The surface this nanobody covers on PurS, a subunit of phosphoribosylformylglycinamidine synthase, centres on a β-strand with exposed backbone and hydrophobic side chains, flanked by charged helix and loop residues. Every structure and outcome here is computed, and no binding has been measured.

Target sequence: MSTIVVEVMPKAELLDPQGKAVAGALSRIGKGQFSGVRVGKRFELTVDGPIDDATRAAVREIADEILSNSVIEDVVGIHYPDEAGA

Starting nanobody: QVQLVESGGGLVQPGGSLRLSCAASGFRVEDSLMTWVRQAPGKGPEWIATIFLGGRTLYDDSTKGRFTISRDNAKNTLYLQMTSLKPEDTALYYCAKYDGGYDSRSGGGYQYRGPGTQVTVSS

Structure prediction before any mutation:
Amino acid sequence: MSTIVVEVMPKAELLDPQGKAVAGALSRIGKGQFSGVRVGKRFELTVDGPIDDATRAAVREIADEILSNSVIEDVVGIHYPDEAGA
Amino acid sequence: QVQLVESGGGLVQPGGSLRLSCAASGFRVEDSLMTWVRQAPGKGPEWIATIFLGGRTLYDDSTKGRFTISRDNAKNTLYLQMTSLKPEDTALYYCAKYDGGYDSRSGGGYQYRGPGTQVTVSS
């Protein structure tokens, strides 16, 4: 059983209302040294068995089509932490 | 093991062009957000450009129109094409791989980077 991680962030040039709301909350409690906050999504996918090329292609496809909205978000990373890193 | 090795730097006259390469191993460049960063002596790192997994690109305003980031997935290699070079472009140029500390516009915070390749623009 292997874990695949997909990370998604709002496009850098677009407004991030959730991040703005968090930054505002920090300012209201006296932690205003944080001038900006960006909020993204982390998906942890579980797959049985070893990860082959077909699985890697499927992950790229679902990252683009299901896990992100390509109009307002970017997929910023796909990680395979159970693989030999070397 | 993740490894990044830059090449293609050198001495060039103002107005000249260079193409930098970043050879990657231990991961696939199409699975990671990749960036080019430069650092001049005595200054902090300066972000130049980012290429996203789907191929979308972003550039810092100071080099936009002169520098182009690209990649060749079959060769697992990232490129920076530089044109209209100026003396202020003199710096150590390195590529960086996103490792969970994402910042699409900053040269700081990237965990994996290469040793860099020196670009010197001088008459």

Numbering runs sequentially along each chain, without an antibody scheme. At the start, the binder's Asp31 and Leu33 form backbone hydrogen bonds with target Ile78 and Val76 on that strand. Each candidate is built from the current lead and compared with it.

## Candidate 1: D103Y

What does D103Y do in CDR3?

Prediction: Computed binding is essentially unchanged, and the starting design stays. The aspartate has no stable partner on the target, and the mutant's pose is too uncertain to interpret.

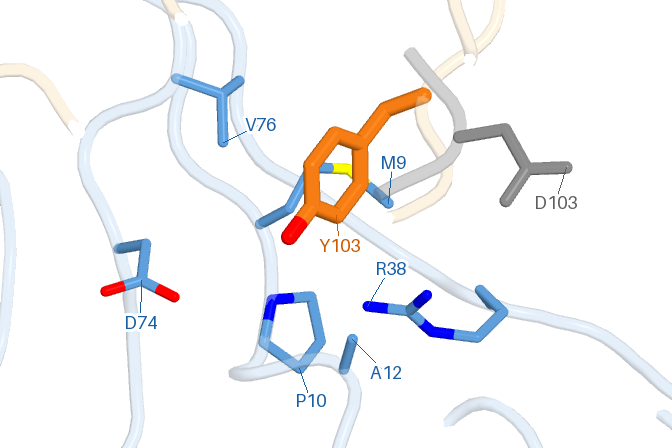
D103Y near target Met9, Arg38 and Val76, with the old side chain gray, the new one orange and target residues blue. Dashes in these pictures mark polar contacts in a single prediction; a bond that most other predictions lack is treated as absent in the text.

## Candidate 2: L53Y/Y102W

How do the larger side chains of L53Y/Y102W fare?

Prediction: Computed binding goes down. In CDR2, Leu53 lies against the target strand from Val75 to Ile78, while CDR3's Tyr102 covers target Met9 and Val76. Extra bulk may crowd either spot, but there is no reliable mutant pose to check.

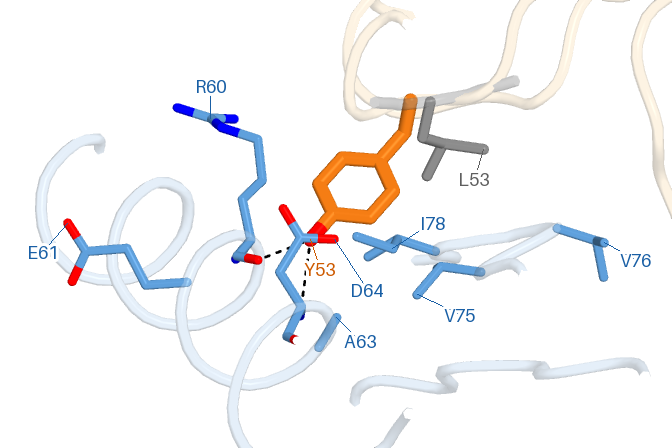
L53Y beside target Asp64, Val75, Val76 and Ile78.

## Candidate 3: F52H/G100N

What about adding polarity with F52H/G100N?

Prediction: The modelled interaction gets weaker. The binder's Phe52 rests on target Asp74 and Val76, and its Gly100 just brushes target Glu7. Histidine is less hydrophobic and asparagine needs more room, but the mutant cannot be placed with confidence, so the cause stays open.

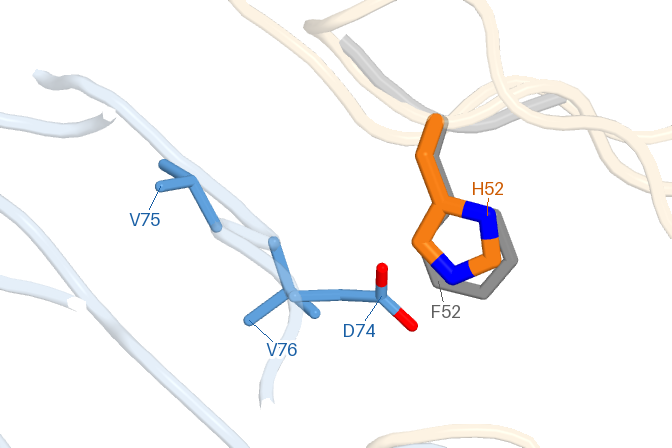
F52H beside target Asp74, Val75 and Val76.

## Candidate 4: S32F

What happens when S32F puts a ring in CDR1?

Prediction: Computed binding goes up, making this the current lead. Serine only grazes target Val76, whereas phenylalanine lies against Ile78 and His79. Covering this stretch of strand probably outweighs the contacts lost between binder Tyr98 and target His79, and binder Tyr102 and target Val76.

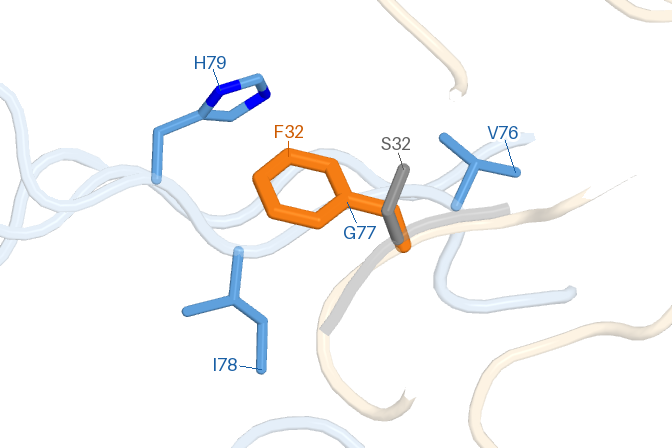
S32F along the target strand from Val76 to His79.

## Candidate 5: Y98G

Does removing a CDR3 side chain with Y98G matter?

Prediction: The candidate is expected to bind about as well, and the current lead keeps Tyr98. That tyrosine hydrogen-bonds to target Glu7 and touches Val76, while glycine makes no lasting contact. The contacts do not explain why the loss is tolerated.

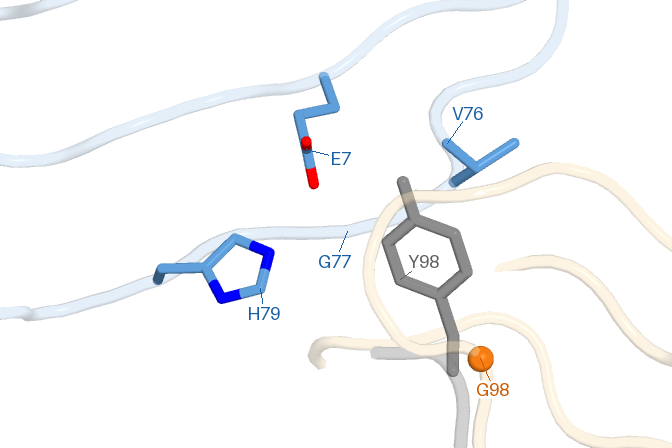
Y98G near target Glu7 and Val76.

## Candidate 6: L33A

What comes of trimming a CDR1 side chain with L33A?

Prediction: The modelled interaction gets stronger, and Ala33 is carried forward. Both residues touch target Val76 and keep the backbone hydrogen bond to it, so the contacts offer no clear reason. A smaller side chain may let the backbones settle together more easily.

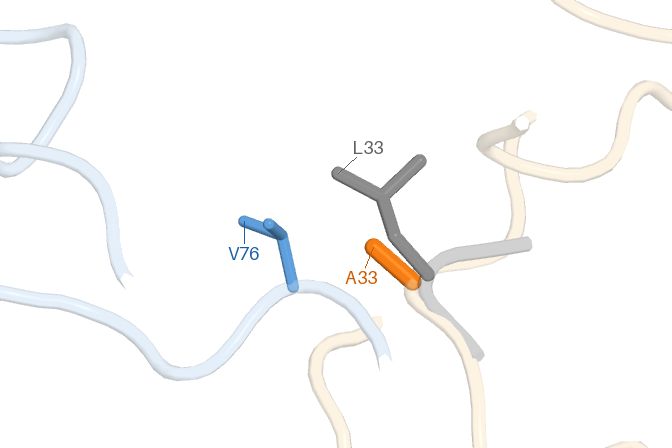
L33A beside target Val76.

## Candidate 7: E30Q/R56K

How does the binder respond to E30Q/R56K?

Prediction: Computed binding drops sharply. In the current lead, Glu30 forms a salt bridge with target Arg60, and binder Arg56 bridges to target Glu13 and Asp74. Glutamine lacks the charge, and lysine lacks arginine's broad, forked tip. Either could matter, but the mutant has no dependable pose.

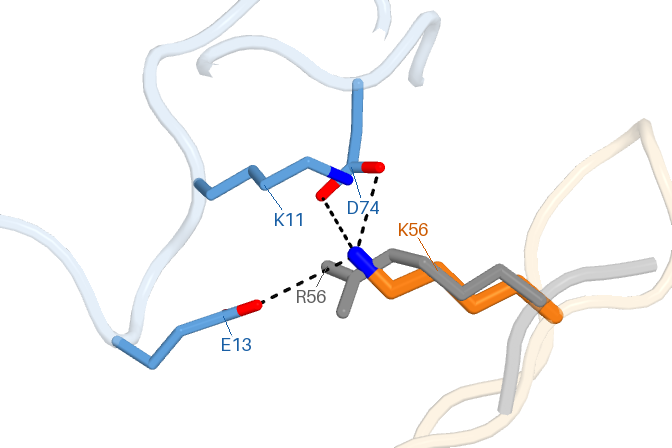
R56K near target Lys11, Glu13 and Asp74.

## Candidate 8: S104V

What does S104V change in CDR3?

Prediction: This candidate is predicted to bind better and becomes the current lead. Serine has no steady contact at this stage, while valine lightly touches target Ala12 and Val76. Its methyl groups plausibly suit those nonpolar neighbours better than a hydroxyl does.

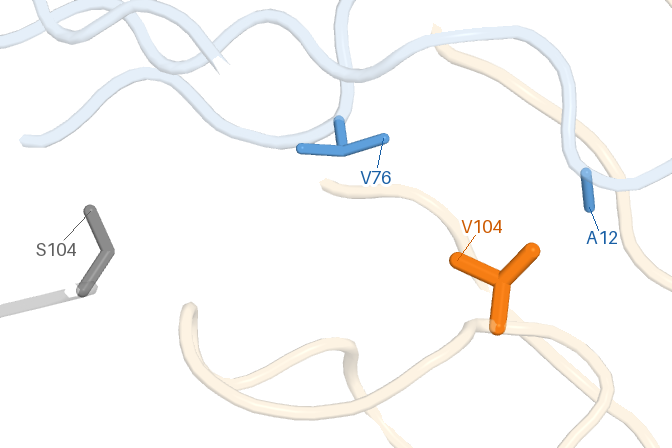
S104V near target Ala12 and Val76, with the old binder overlaid on the new pose.

## Candidate 9: G54S/D103Y

What happens with G54S/D103Y, spanning CDR2 and CDR3?

Prediction: Computed binding rises, and both mutations are kept. Binder Asp103, by now salt-bridged to target Arg38, gives way to a tyrosine that hydrogen-bonds to that arginine and covers target Met9 and Val76. Binder Ser54 grazes target Asp64, where glycine has no steady contact, and binder Tyr98 regains target Glu7 and Gly77.

Tyrosine's ring and hydroxyl seem suited to this mixed patch. Still, D103Y alone is neutral in the starting design, so the gain could depend on Ser54 or the intervening mutations.

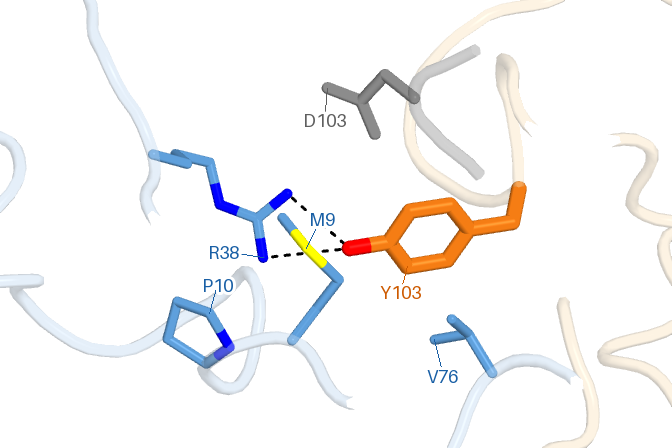
D103Y near target Met9, Arg38 and Val76, with the old binder overlaid on the new pose.

## Candidate 10: F52M

How does F52M, trading a ring for a flexible chain, compare?

Prediction: Modelled binding holds steady, so the current lead retains Phe52. Methionine keeps the contact with target Asp74 but loses Val76, suggesting that this CDR2 position does not strictly need a ring.

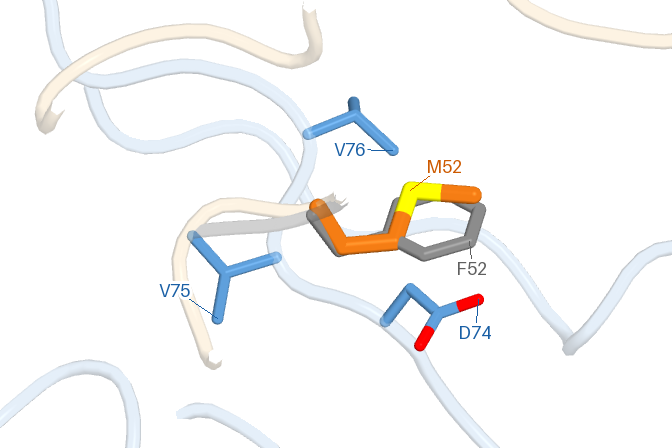
F52M beside target Asp74, Val75 and Val76.

## Candidate 11: F32Y/R105L

What is the effect of F32Y/R105L?

Prediction: Computed binding is reduced. Binder Tyr32 gains a hydrogen bond to target His79 but lets go of Ile78. In CDR3, Leu105 still touches target Ala12, but lacks arginine's hydrogen bond to that residue's backbone and its contact with Glu13. Binder Tyr103 also leaves target Val76. The new bond apparently cannot offset these losses, though neither mutation can be blamed alone.

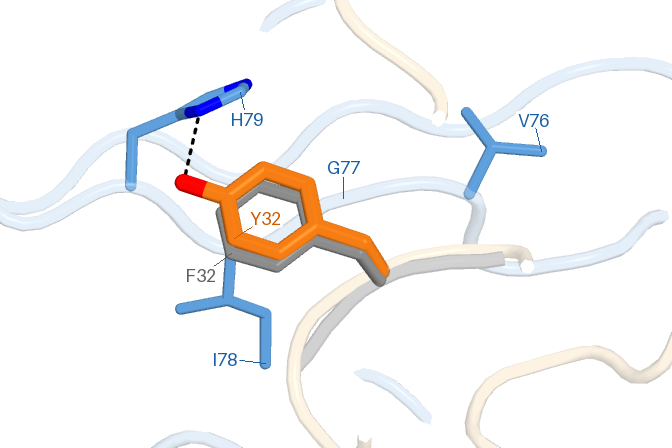
F32Y beside target Ile78 and His79.

## Candidate 12: R56G

What does R56G do by itself in CDR2?

Prediction: The binder is expected to bind worse. Glycine gives up the salt bridges to target Glu13 and Asp74, and binder Arg105 loses touch with Glu13 too. Arginine's attraction to these acids seems to outweigh its closeness to the target's positive Lys11.

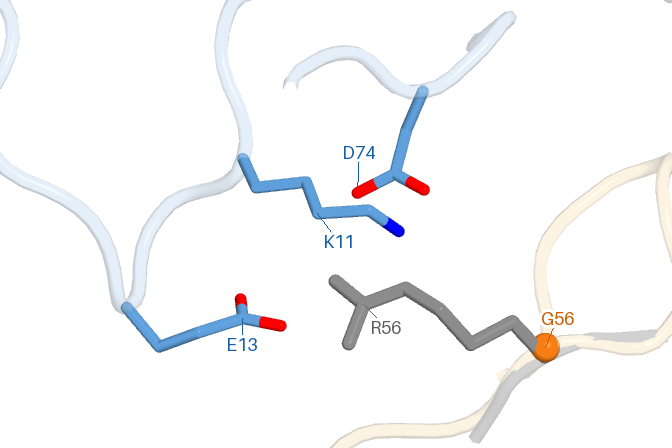
R56G near target Lys11, Glu13 and Asp74.

## Candidate 13: E30A/Y98N

How do the shorter side chains of E30A/Y98N perform?

Prediction: The modelled interaction weakens. Binder Ala30 cannot form the salt bridge to target Arg60, and binder Asn98 merely brushes target Val76, losing Glu7 and Gly77. Other contacts shuffle, including a broken bridge between binder Arg28 and target Asp53. The earlier tolerance of Y98G points toward E30A, but that result comes from a different lead.

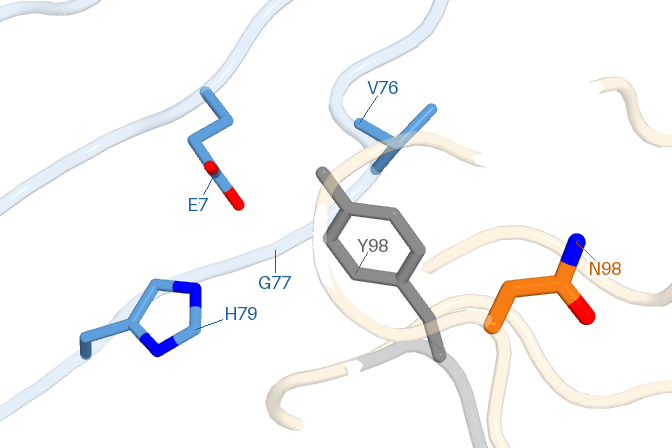
Y98N near target Glu7, Val76 and Gly77.

## Candidate 14: Y110F

Does dropping a hydroxyl with Y110F make a difference?

Prediction: Computed binding is about the same, and the mutation is not kept. Neither ring at this CDR3 position steadily contacts the target, which probably explains the indifference.

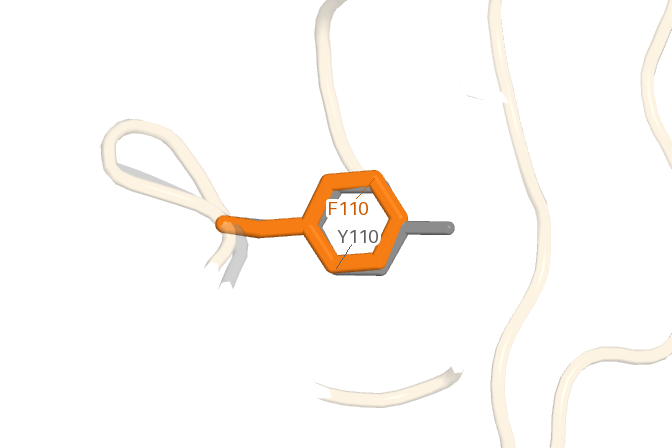
Y110F, with no target residue close enough to draw.

## Candidate 15: R56E/R105I

What follows from replacing two arginines with R56E/R105I?

Prediction: This candidate is predicted to bind far worse. The binder's Arg56 and Arg105 both contact target Glu13, and the former also pairs with Asp74. A glutamate facing those acids would probably be repelled, although the mutant's pose is uncertain and R105I may contribute.

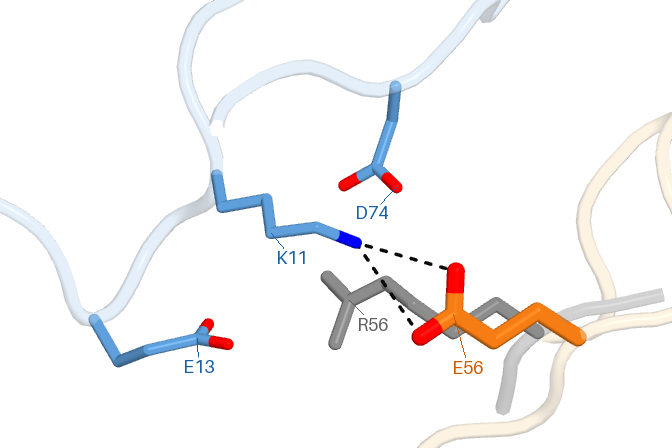
R56E near target Lys11, Glu13 and Asp74.

## Candidate 16: R28D/R105M

And what of another arginine pair, R28D/R105M?

Prediction: Modelled binding is effectively unchanged, so the current lead stands. In CDR1, Arg28 pairs with target Asp53 but sits near the target's positive Arg56 and Arg60. Aspartate pairs with Arg60 instead, suggesting that this helix accommodates either charge. Binder Met105 still touches target Ala12, without the hydrogen bond or the Glu13 contact.

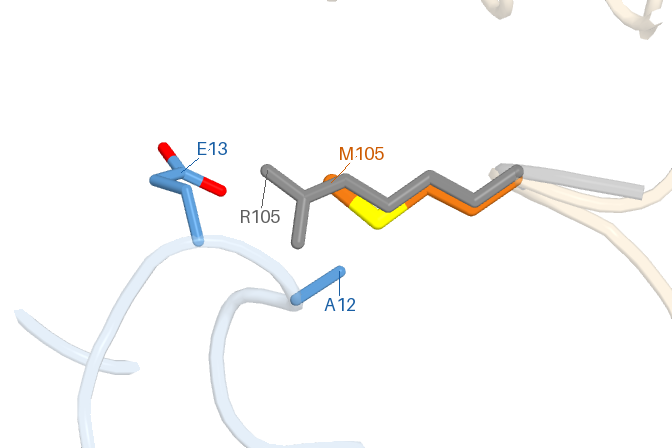
R105M beside target Ala12 and Glu13.

## Candidate 17: F32H/Y98I

How does F32H/Y98I play out along the strand?

Prediction: Computed binding falls. Binder His32 keeps target His79 but loses Ile78, while binder Ile98 loses target Glu7 and Gly77 and only skims Val76. Binder Tyr103 also slips off Val76. Losing Ile78 echoes the F32Y candidate, though both carry a second mutation.

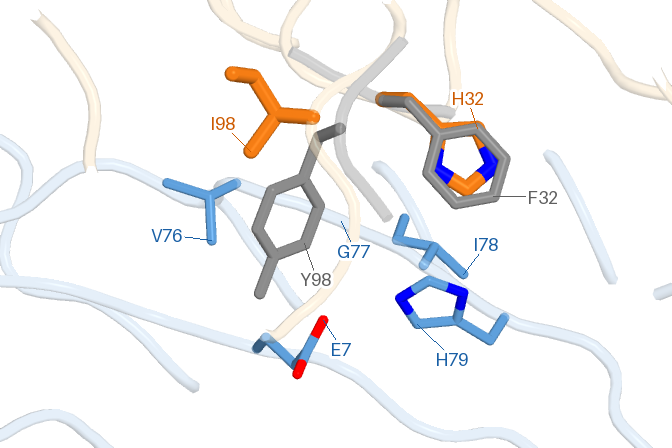
F32H/Y98I near target Glu7, Val76, Ile78 and His79.

## The resulting design

Candidate 9 is the best overall. It carries S32F/L33A/G54S/D103Y/S104V, has a confidently modelled interface and is predicted to bind far better than the start.

Final nanobody: QVQLVESGGGLVQPGGSLRLSCAASGFRVEDFAMTWVRQAPGKGPEWIATIFLSGRTLYDDSTKGRFTISRDNAKNTLYLQMTSLKPEDTALYYCAKYDGGYYVRSGGGYQYRGPGTQVTVSS

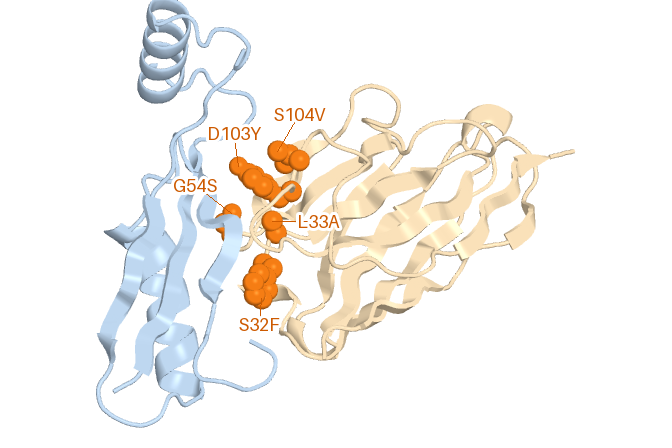
The final complex, with the target pale blue, the binder pale orange and side chains that differ from the start as orange spheres.

## What PurS wants from a binder

The predictions favor a binder that holds the target strand through backbone hydrogen bonds from positions 31 and 33, then covers it with hydrophobic side chains. Single mutations support phenylalanine at binder position 32, a small alanine at 33 and valine at 104. The binder's Leu53 and either phenylalanine or methionine at 52 add cover, while Tyr103 and Ser54 are favored as a pair.

Around the strand, the predictions favor complementary charges: binder Arg56 facing target Glu13 and Asp74 and, less certainly, binder Glu30 facing target Arg60. Binder positions 28, 98, 105 and 110 each tolerate change in at least one candidate. The clearest thing to avoid is losing the binder's Arg56. Paired mutations also caution against neutralizing position 30, placing more polar rings at 32 or 52, and enlarging 53 and 102 together.